# Nanobody variants against the UPF0102 protein TOL_0841

Target, UPF0102 protein TOL_0841 from Gammaproteobacteria: MWIPRNKAKSSASKGKTGDSSHRAAGERRELDAEEWLIQRGFVPITRNYRTRGGEIDLIMRDADTLVFVEVRYRKTTEHGTGAETITYHKQQRLRRAALHYLQKHFGSREPPCRFDVMSGTGDPVIFEWISNAF

Starting binder, a 121-residue nanobody (VHH): QLQLVESGGGLVQAGGSMRLSCAASGTIDNYAMGWHRQAPGKQRELVARIYKKYTMYDDSVKGRFTISRDNTKNTVYLQMNSLKVEDTAVYYCAALPPDPSDDGYGLHTYWGQGTQVTVSS

Co-folded model of the target and the binder:
């Protein structure tokens, strides 16, 4: 079950029947970020892990560390700095989804893990990788 | 329980070539496979990795080393060309499972025993 987000209503409510250009664009950006990380030695585990409490765009491994990745995209760098952070509310949703994943797949074991952000801008996309973002 | 056995190491002159092999005891089709090396007094470092059609190389070996795999033989190779004295190290094969739920114990990396590569000037 998807948790409602502050996205444009058209993407979530339409559900994916046929041709949502917003969903396709979002999936493309996530695939681009995944490939960028693979080329830097990450190993993919899953995409679009959804729970009632939140969603994680990419789950990957960096050697023995489990990495939960949020992918962000902007067409331009309108405000000039890379200091933008994920809102507290979004961070909490990501943490809840990560906890759900850990409980489901690792039970009482806790692997090393972290949250990373992939911030993409422009076309062709240029990524900024922010390790251990929160 | 996947087992990895490296072979092909030895002594080679600088500028020479050498090919390392890593034979796996089972299918590696969905594994990320890699080569790491540990020079005397240094930490083990990633040299190259292959995952499906994607390859990755450390900058120090890019253009000289090529990782490849033969899934029908469950074998991974490292072709090393234009060898330098600083490539001297023990080389280890590594296998990274694709899915922690299949593993049952989380993010376990399987390692081989290592094979010595010595490059003389």
């Amino acid at each position: 079950m998807w948790i409602p987000r502050n996205k444009a209503k058209s993407s979530a409510s339409k559900g994916k029947t046929g041709d949502s250009s917003h969903r396709a664009a979002g999936e493309r950006r996530e695939l681009d970020a995944e490939e960028w990380l693979i080329q830097r030695g990450f190993v993919p585990i899953t995409r679009n892990y959804r729970t009632r409490g939140g969603e994680i765009d990419l789950i990957m491994r960096d050697a023995d560390t489990l990495v939960f990745v949020e992918v962000r995209y902007r067409k331009t760098t309108e405000h000039g700095t890379g200091a933008e952070t994920i809102t507290y509310h979004k961070q909490q949703r990501l943490r809840r989804a990560a906890l759900h994943y850990l409980q489901k797949h690792f039970g009482s074991r806790e692997p090393p893990c972290r949250f990373d952000v992939m911030s993409g801008t422009g076309d062709p996309v240029i990524f900024e990788w922010i390790s251990n973002a929160f | 329980q996947l087992q990895l056995v490296e072979s092909g190491g030895g002594l080679v002159q600088a500028g020479g070539s050498m090919r390392l092999s890593c034979a796996a005891s089972g299918t590696i089709d969905n594994y990320a496979m890699g080569w790491h090396r540990q020079a005397p007094g240094k930490q083990r470092e990633l040299v190259a990795r292959i995952y499906k059609k994607y390859t990755m190389y450390d900058d120090s070996v890019k253009g000289r080393f090529t990782i490849s795999r033969d899934n029908t033989k469950n074998t991974v190779y490292l072709q090393m060309n234009s060898l330098k004295v600083e490539d001297t190290a023990v080389y280890y094969c590594a296998a990274l499972p694709p899915d922690p739920s299949d593993d049952g114990y989380g993010l376990h990396t399987y390692w081989g025993q290592g094979t010595q590569v010595t490059v003389s000037s």

Residues are numbered sequentially along each chain, not by an antibody scheme. The site covered target strand residues V43, P44, I45, R61, T65 and L66, helical residues including I38, Q39 and F106, and loop residues including G41 and D64. At the start, the binder's CDR1 met target V43, CDR2 lay along the stretch from E35 to P44, and CDR3 covered the area around I45, R61 and F106.

All structures and effects came from comparing computed models, and none was measured. Each design was made from the best one so far, called the parent.

## 1. A32W

The predicted grip of the A32W variant on the target loosened sharply. In the parent, the methyl group of this CDR1 alanine rested against target V43. With tryptophan, the binder could not be placed reliably, which suggested too little room for a large ring.

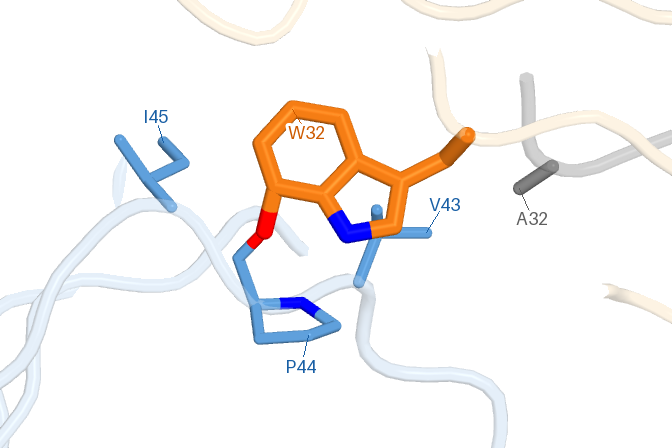
A32W near target V43, P44 and I45, with the old side chain in gray, the new one in orange and target residues in blue. Throughout, dashed lines are the polar contacts of just the one model drawn; the text counts only contacts that most of the models share.

## 2. T109N

Against the parent, T109N was predicted to bind more weakly. The CDR3 threonine had hydrogen-bonded to target R61 and D64, and the variant gave no dependable binding arrangement. Asparagine can also form hydrogen bonds, but its longer, flat amide may not have matched the geometry of the hydroxyl.

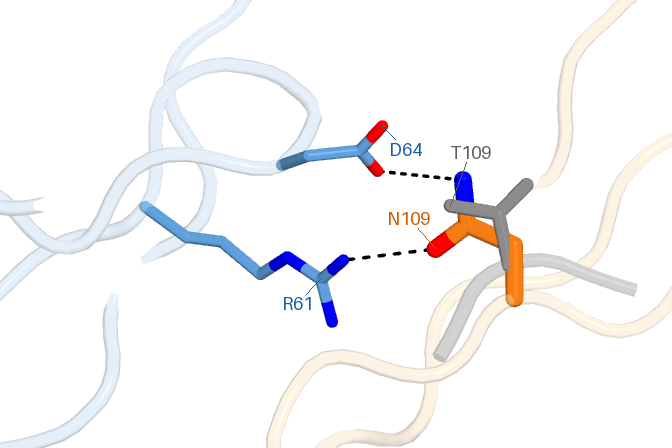
T109N beside target R61 and D64.

## 3. P98T

With P98T, the modelled association seemed to improve. This CDR3 position hardly met the target in either form: proline grazed P44 and I45, and threonine grazed V43 and I45. The gains lay elsewhere, as binder R49 settled against target V43, the binder T55 backbone hydrogen-bonded to target Q39, and binder P100 reached target H105. Removing proline's backbone constraint may have let the binder seat better. P98T was carried forward.

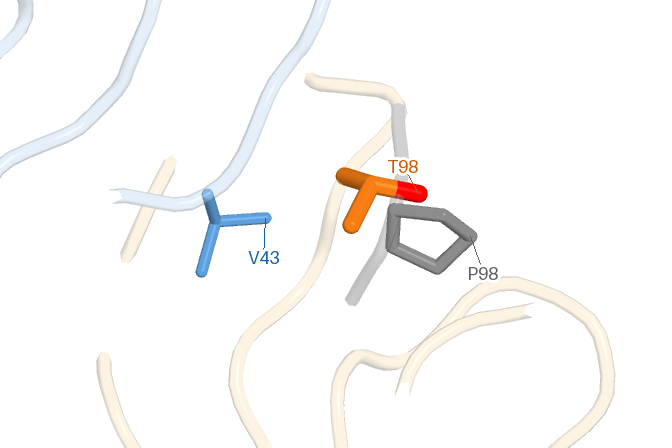
P98T with target V43.

## 4. P100W

P100W appeared beneficial to predicted binding. In the parent, this CDR3 proline lay against target H105 and F106. Tryptophan kept those contacts, reached target I45 and hydrogen-bonded to target Y101. Binder Y51 also gained contact with target V43, and binder T98 with target I45. The indole probably suited this largely aromatic patch by offering both a broad nonpolar face and an NH donor. P98T+P100W became the parent.

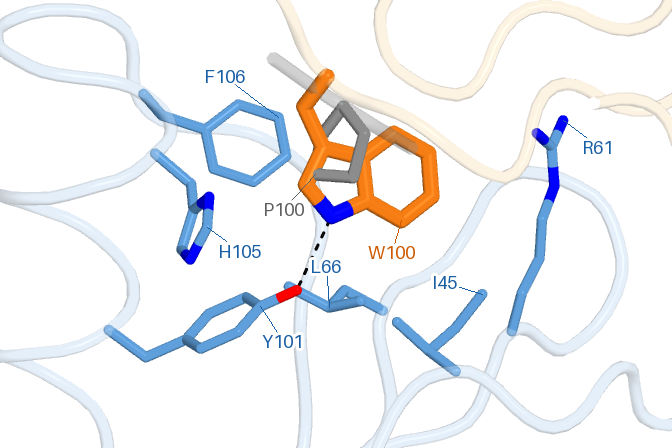
P100W among target I45, R61, L66, Y101, H105 and F106.

## 5. T98R

Computed binding by the T98R variant trailed far behind that of the parent. Arginine preserved threonine's contact with target I45 and added a hydrogen bond to its backbone, but binder W100 lost its bond to target Y101. The long, charged side chain may have disturbed the seating of the nearby tryptophan. T98 stayed.

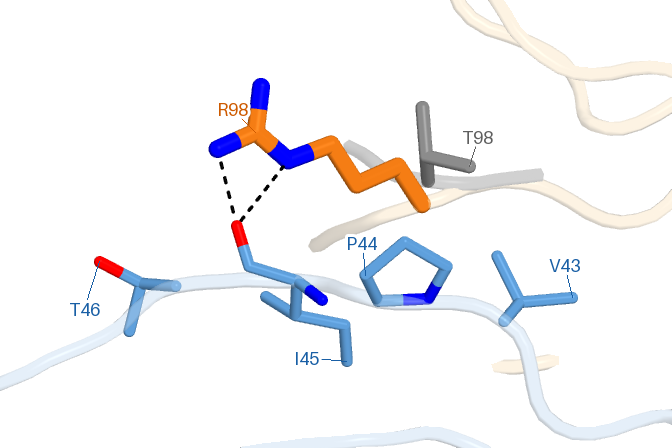
T98R alongside target V43, P44, I45 and T46.

## 6. M56L

The computed verdict on M56L was strongly detrimental. The CDR2 methionine had leaned on target I38 and Q39, whereas leucine only skimmed Q39 and G41, and the binder shifted. Binder Y54 traded target P44 for E35, binder Y51 left target V43, and the bond from the binder T55 backbone to target Q39 disappeared. Branched leucine apparently could not reproduce the flexible reach of methionine.

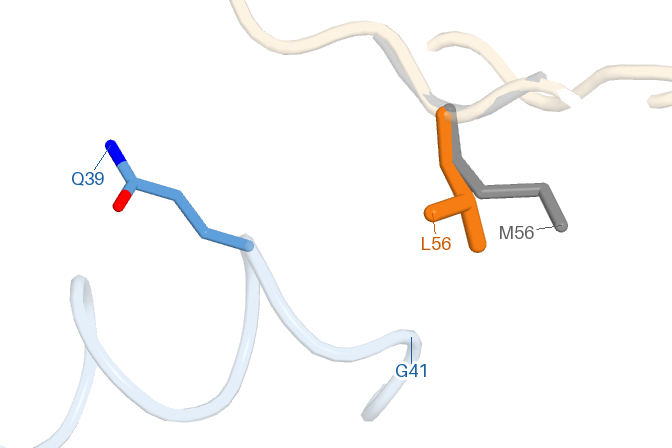
M56L near target Q39 and G41, with the old binder laid onto the new pose.

## 7. P97T

The modelled grip of the P97T variant tightened. Proline at this CDR3 position had hydrogen-bonded to target R61 through its backbone. Threonine kept that bond and also engaged R61 with its side chain, a plausible source of the gain, since a hydroxyl can accept a hydrogen bond from arginine. Nearby, a backbone bond to target R61 passed from binder L107 to H108, while binder M56 gained contact with target G41. P97T+P98T+P100W became the parent.

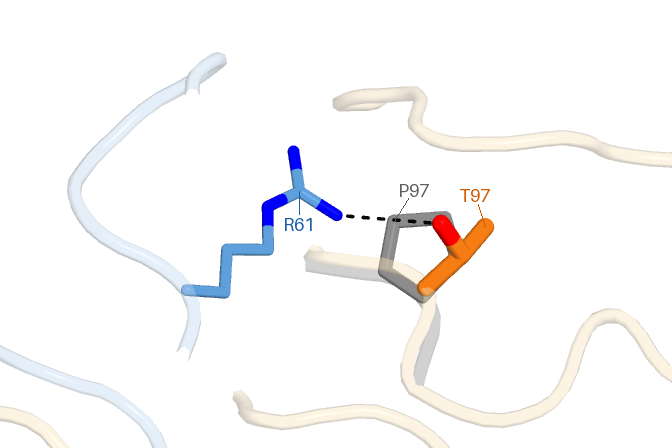
P97T beside target R61.

## 8. W100L

Compared with the parent, W100L gave weaker predicted binding. Tryptophan had touched target I45, L66, H105 and F106 and bonded to Y101. Leucine retained I45 and F106 and bonded to H105 through its own backbone, but gave up L66 and Y101. Binder L107 also lost target P111. The smaller hydrophobic side chain seemed to fill only part of the patch.

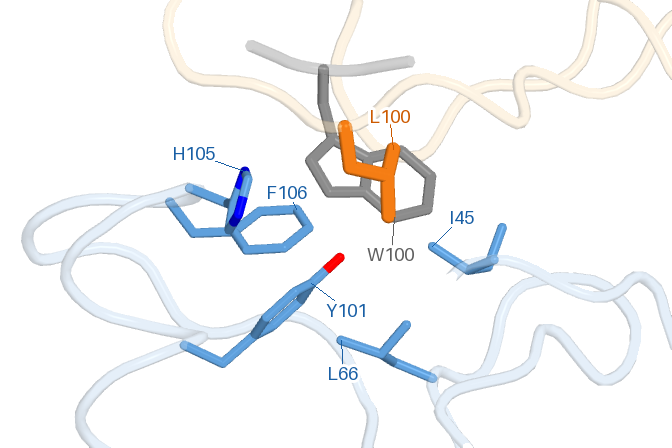
W100L among target I45, L66, Y101, H105 and F106.

## 9. H108Q

With H108Q, the computed association deteriorated greatly, although this CDR3 residue kept its backbone hydrogen bond to target R61. Binder Y54 moved from target P44 to E35, binder T98 moved from target I45 to V43, and binder L107 lost target P111. Histidine may have helped to shape the loop, an effect its own target contact would not reveal.

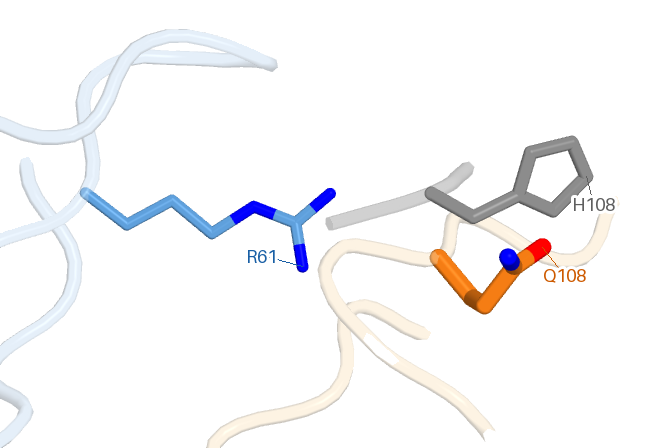
H108Q beside target R61.

## 10. W100D

W100D appeared highly detrimental to predicted binding. Aspartate made no lasting contact in place of those of tryptophan, and the binder changed position. Binder D99 took over target I45 from binder T98, and binder Y54 lost target P44. A short, charged side chain was probably a poor match for this largely nonpolar patch, consistent with the milder loss for leucine.

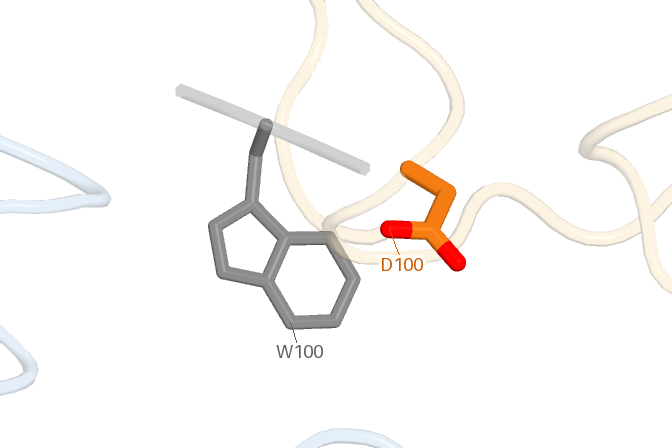
W100D, with the old binder laid onto the new pose and no target residue close enough to be drawn.

## 11. R49F

Predicted binding by the R49F variant fell far short of the parent's. The CDR2 arginine had hydrogen-bonded to the backbone of target G41 and rested against V43. With phenylalanine, no trustworthy complex emerged. The ring offered nonpolar surface but no hydrogen-bond donor, and its rigid shape may also have fitted poorly.

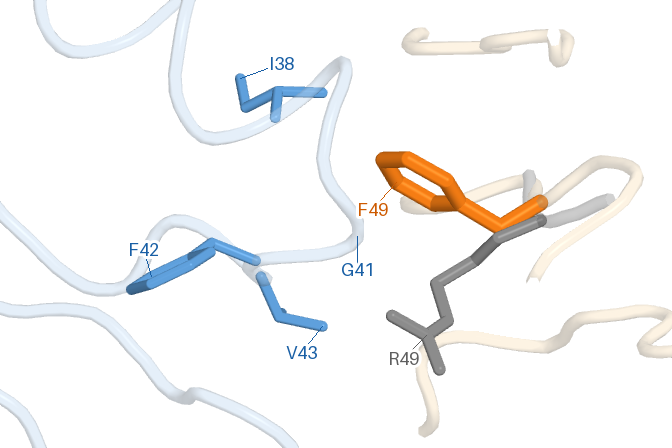
R49F near target I38, G41, F42 and V43.

## 12. R49Y

For R49Y, the modelled verdict was strongly detrimental. The binder's placement was again uncertain, so no new contacts could be read. Adding a hydroxyl to the ring did not rescue the position, suggesting that reaching target G41 while lying against V43 depended on arginine's length, flexibility or charge.

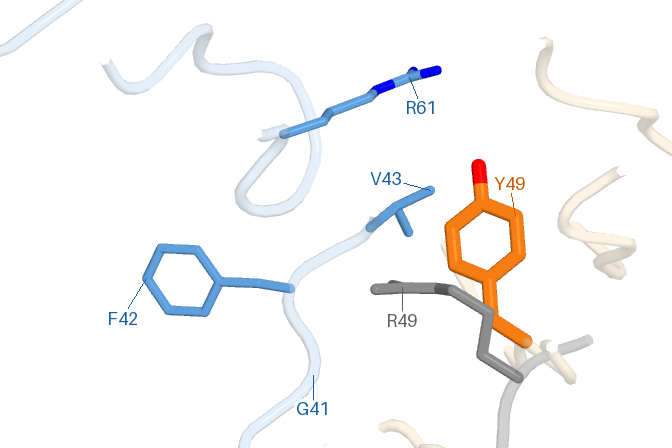
R49Y near target G41, F42, V43 and R61.

## 13. L96D

The predicted grip of the L96D variant loosened markedly. The CDR3 leucine had lain against target R61, and aspartate kept that contact while adding a salt bridge. Binder Y54 also gained hydrogen bonds to target E34 and R47. However, binder Y51, M56 and T98 lost their contacts with target V43, G41 and I45, respectively. The new polar interactions may not have repaid the lost packing and the cost of stripping water from a carboxylate.

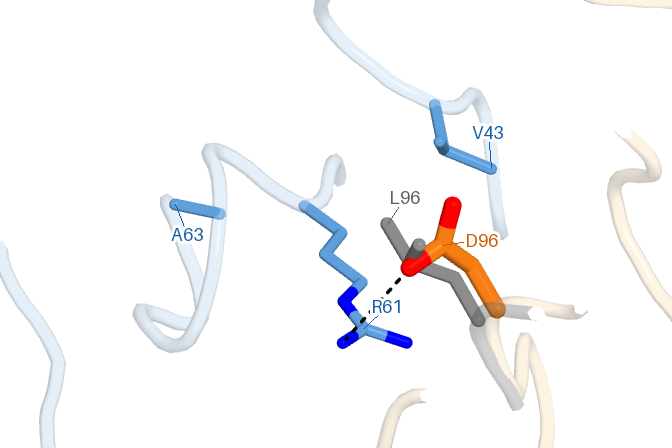
L96D with target V43, R61 and A63.

## 14. L96F

Set against the parent, L96F was computed to bind far more weakly. Where leucine had fitted against target R61, phenylalanine left the complex without a reliable arrangement. Together with the aspartate result, this suggested that the position needed a nonpolar side chain of moderate size.

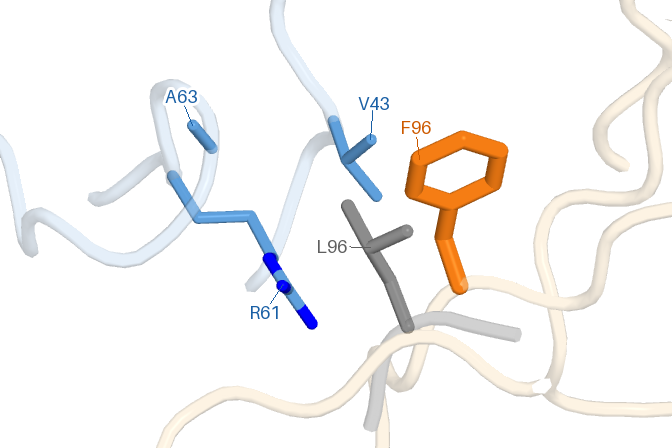
L96F with target V43, R61 and A63.

## 15. H108K

With H108K, the predicted association worsened substantially. The backbone hydrogen bond to target R61 remained, and the only contact lost was between binder L107 and target D64. That hardly explained so large a drop, although lysine and glutamine both disturbed the neighboring leucine.

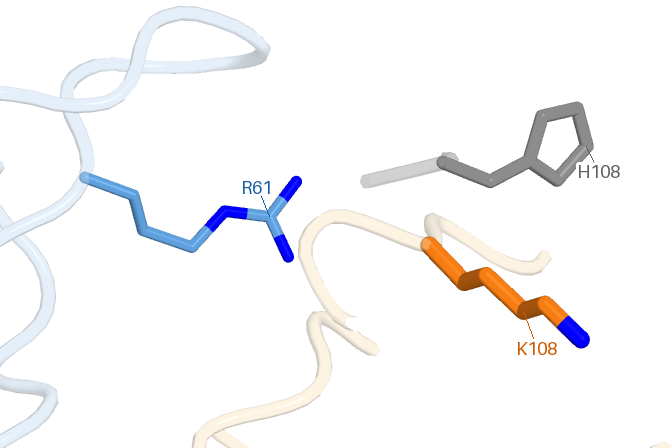
H108K beside target R61.

## 16. A32L

A32L appeared severely detrimental to modelled binding. Alanine had sat against target V43, and with leucine, as with tryptophan, no convincing placement was found. Even a medium-sized side chain seemed too large for this space.

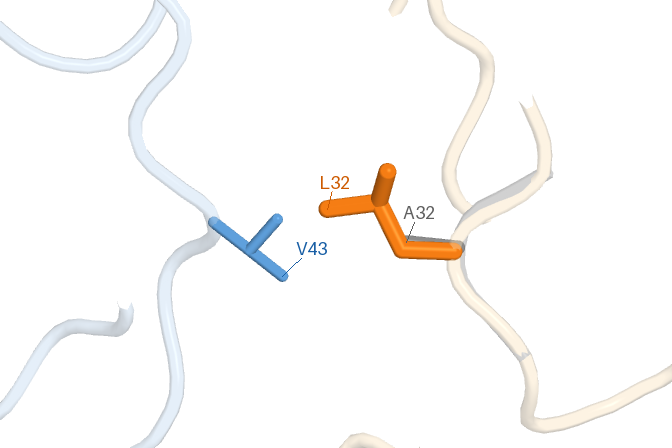
A32L near target V43, with the variant laid onto the earlier design's pose.

## 17. Y51R

Computed binding by the Y51R variant trailed that of the parent. The CDR2 tyrosine had covered target V43 and P44. Arginine kept P44 and hydrogen-bonded to its backbone, but left V43. Binder Y54 gained a bond to target R47, while binder M56 lost contact with target G41 and binder T109 lost its bond to target D64. An aromatic ring probably suited this nonpolar stretch of strand better.

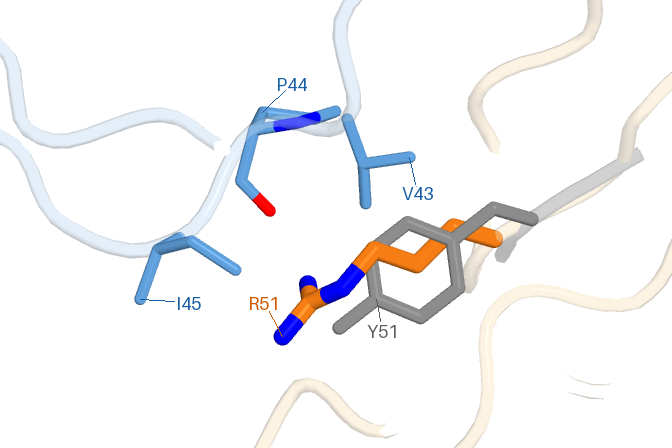
Y51R alongside target V43, P44 and I45.

## Best design

The highest-ranked design was P97T+P98T+P100W, in which each change replaced a CDR3 proline. It was predicted to bind far better than the start, and its interface was modelled with confidence.

Sequence: QLQLVESGGGLVQAGGSMRLSCAASGTIDNYAMGWHRQAPGKQRELVARIYKKYTMYDDSVKGRFTISRDNTKNTVYLQMNSLKVEDTAVYYCAALTTDWSDDGYGLHTYWGQGTQVTVSS

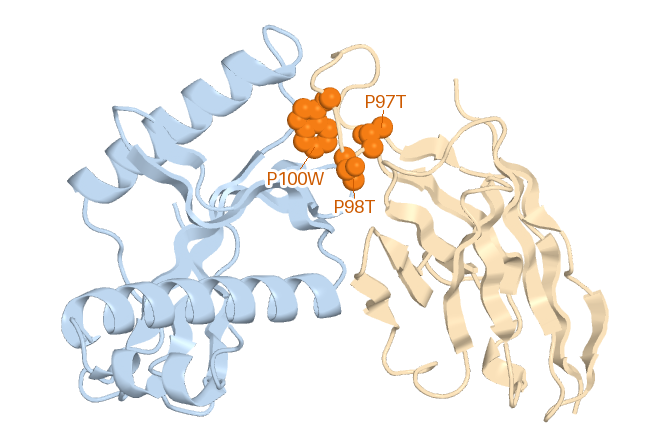
The whole final complex, with the target in pale blue, the binder in pale orange and the side chains of P97T+P98T+P100W as orange spheres.

## What this target wants from a binder

In CDR3, the predictions favored tryptophan at binder position 100, large enough to cover target I45, L66, H105 and F106 while bonding to Y101. Around target R61, they favored leucine at binder position 96 and small hydroxyl-bearing side chains at 97 and 109, the latter also bonding to target D64. Threonine at 98 and histidine at 108 were preferred, possibly for their effects on loop shape.

In the other loops, the models favored a small A32 against target V43, a long R49 reaching the target G41 backbone, an aromatic Y51 over target V43 and P44, and a flexible M56 beside target Q39. Binder Y54, T55 and L107 also contributed contacts but were not varied.

The predictions argued against added bulk at binder position 32, aromatic rings at 49 and 96, leucine at 56 and 100, and charge at 51, 96, 98 and 100. A new hydrogen bond or salt bridge was not enough in itself: T98R, L96D and Y51R each made one, gave up existing contacts and ranked below the parent.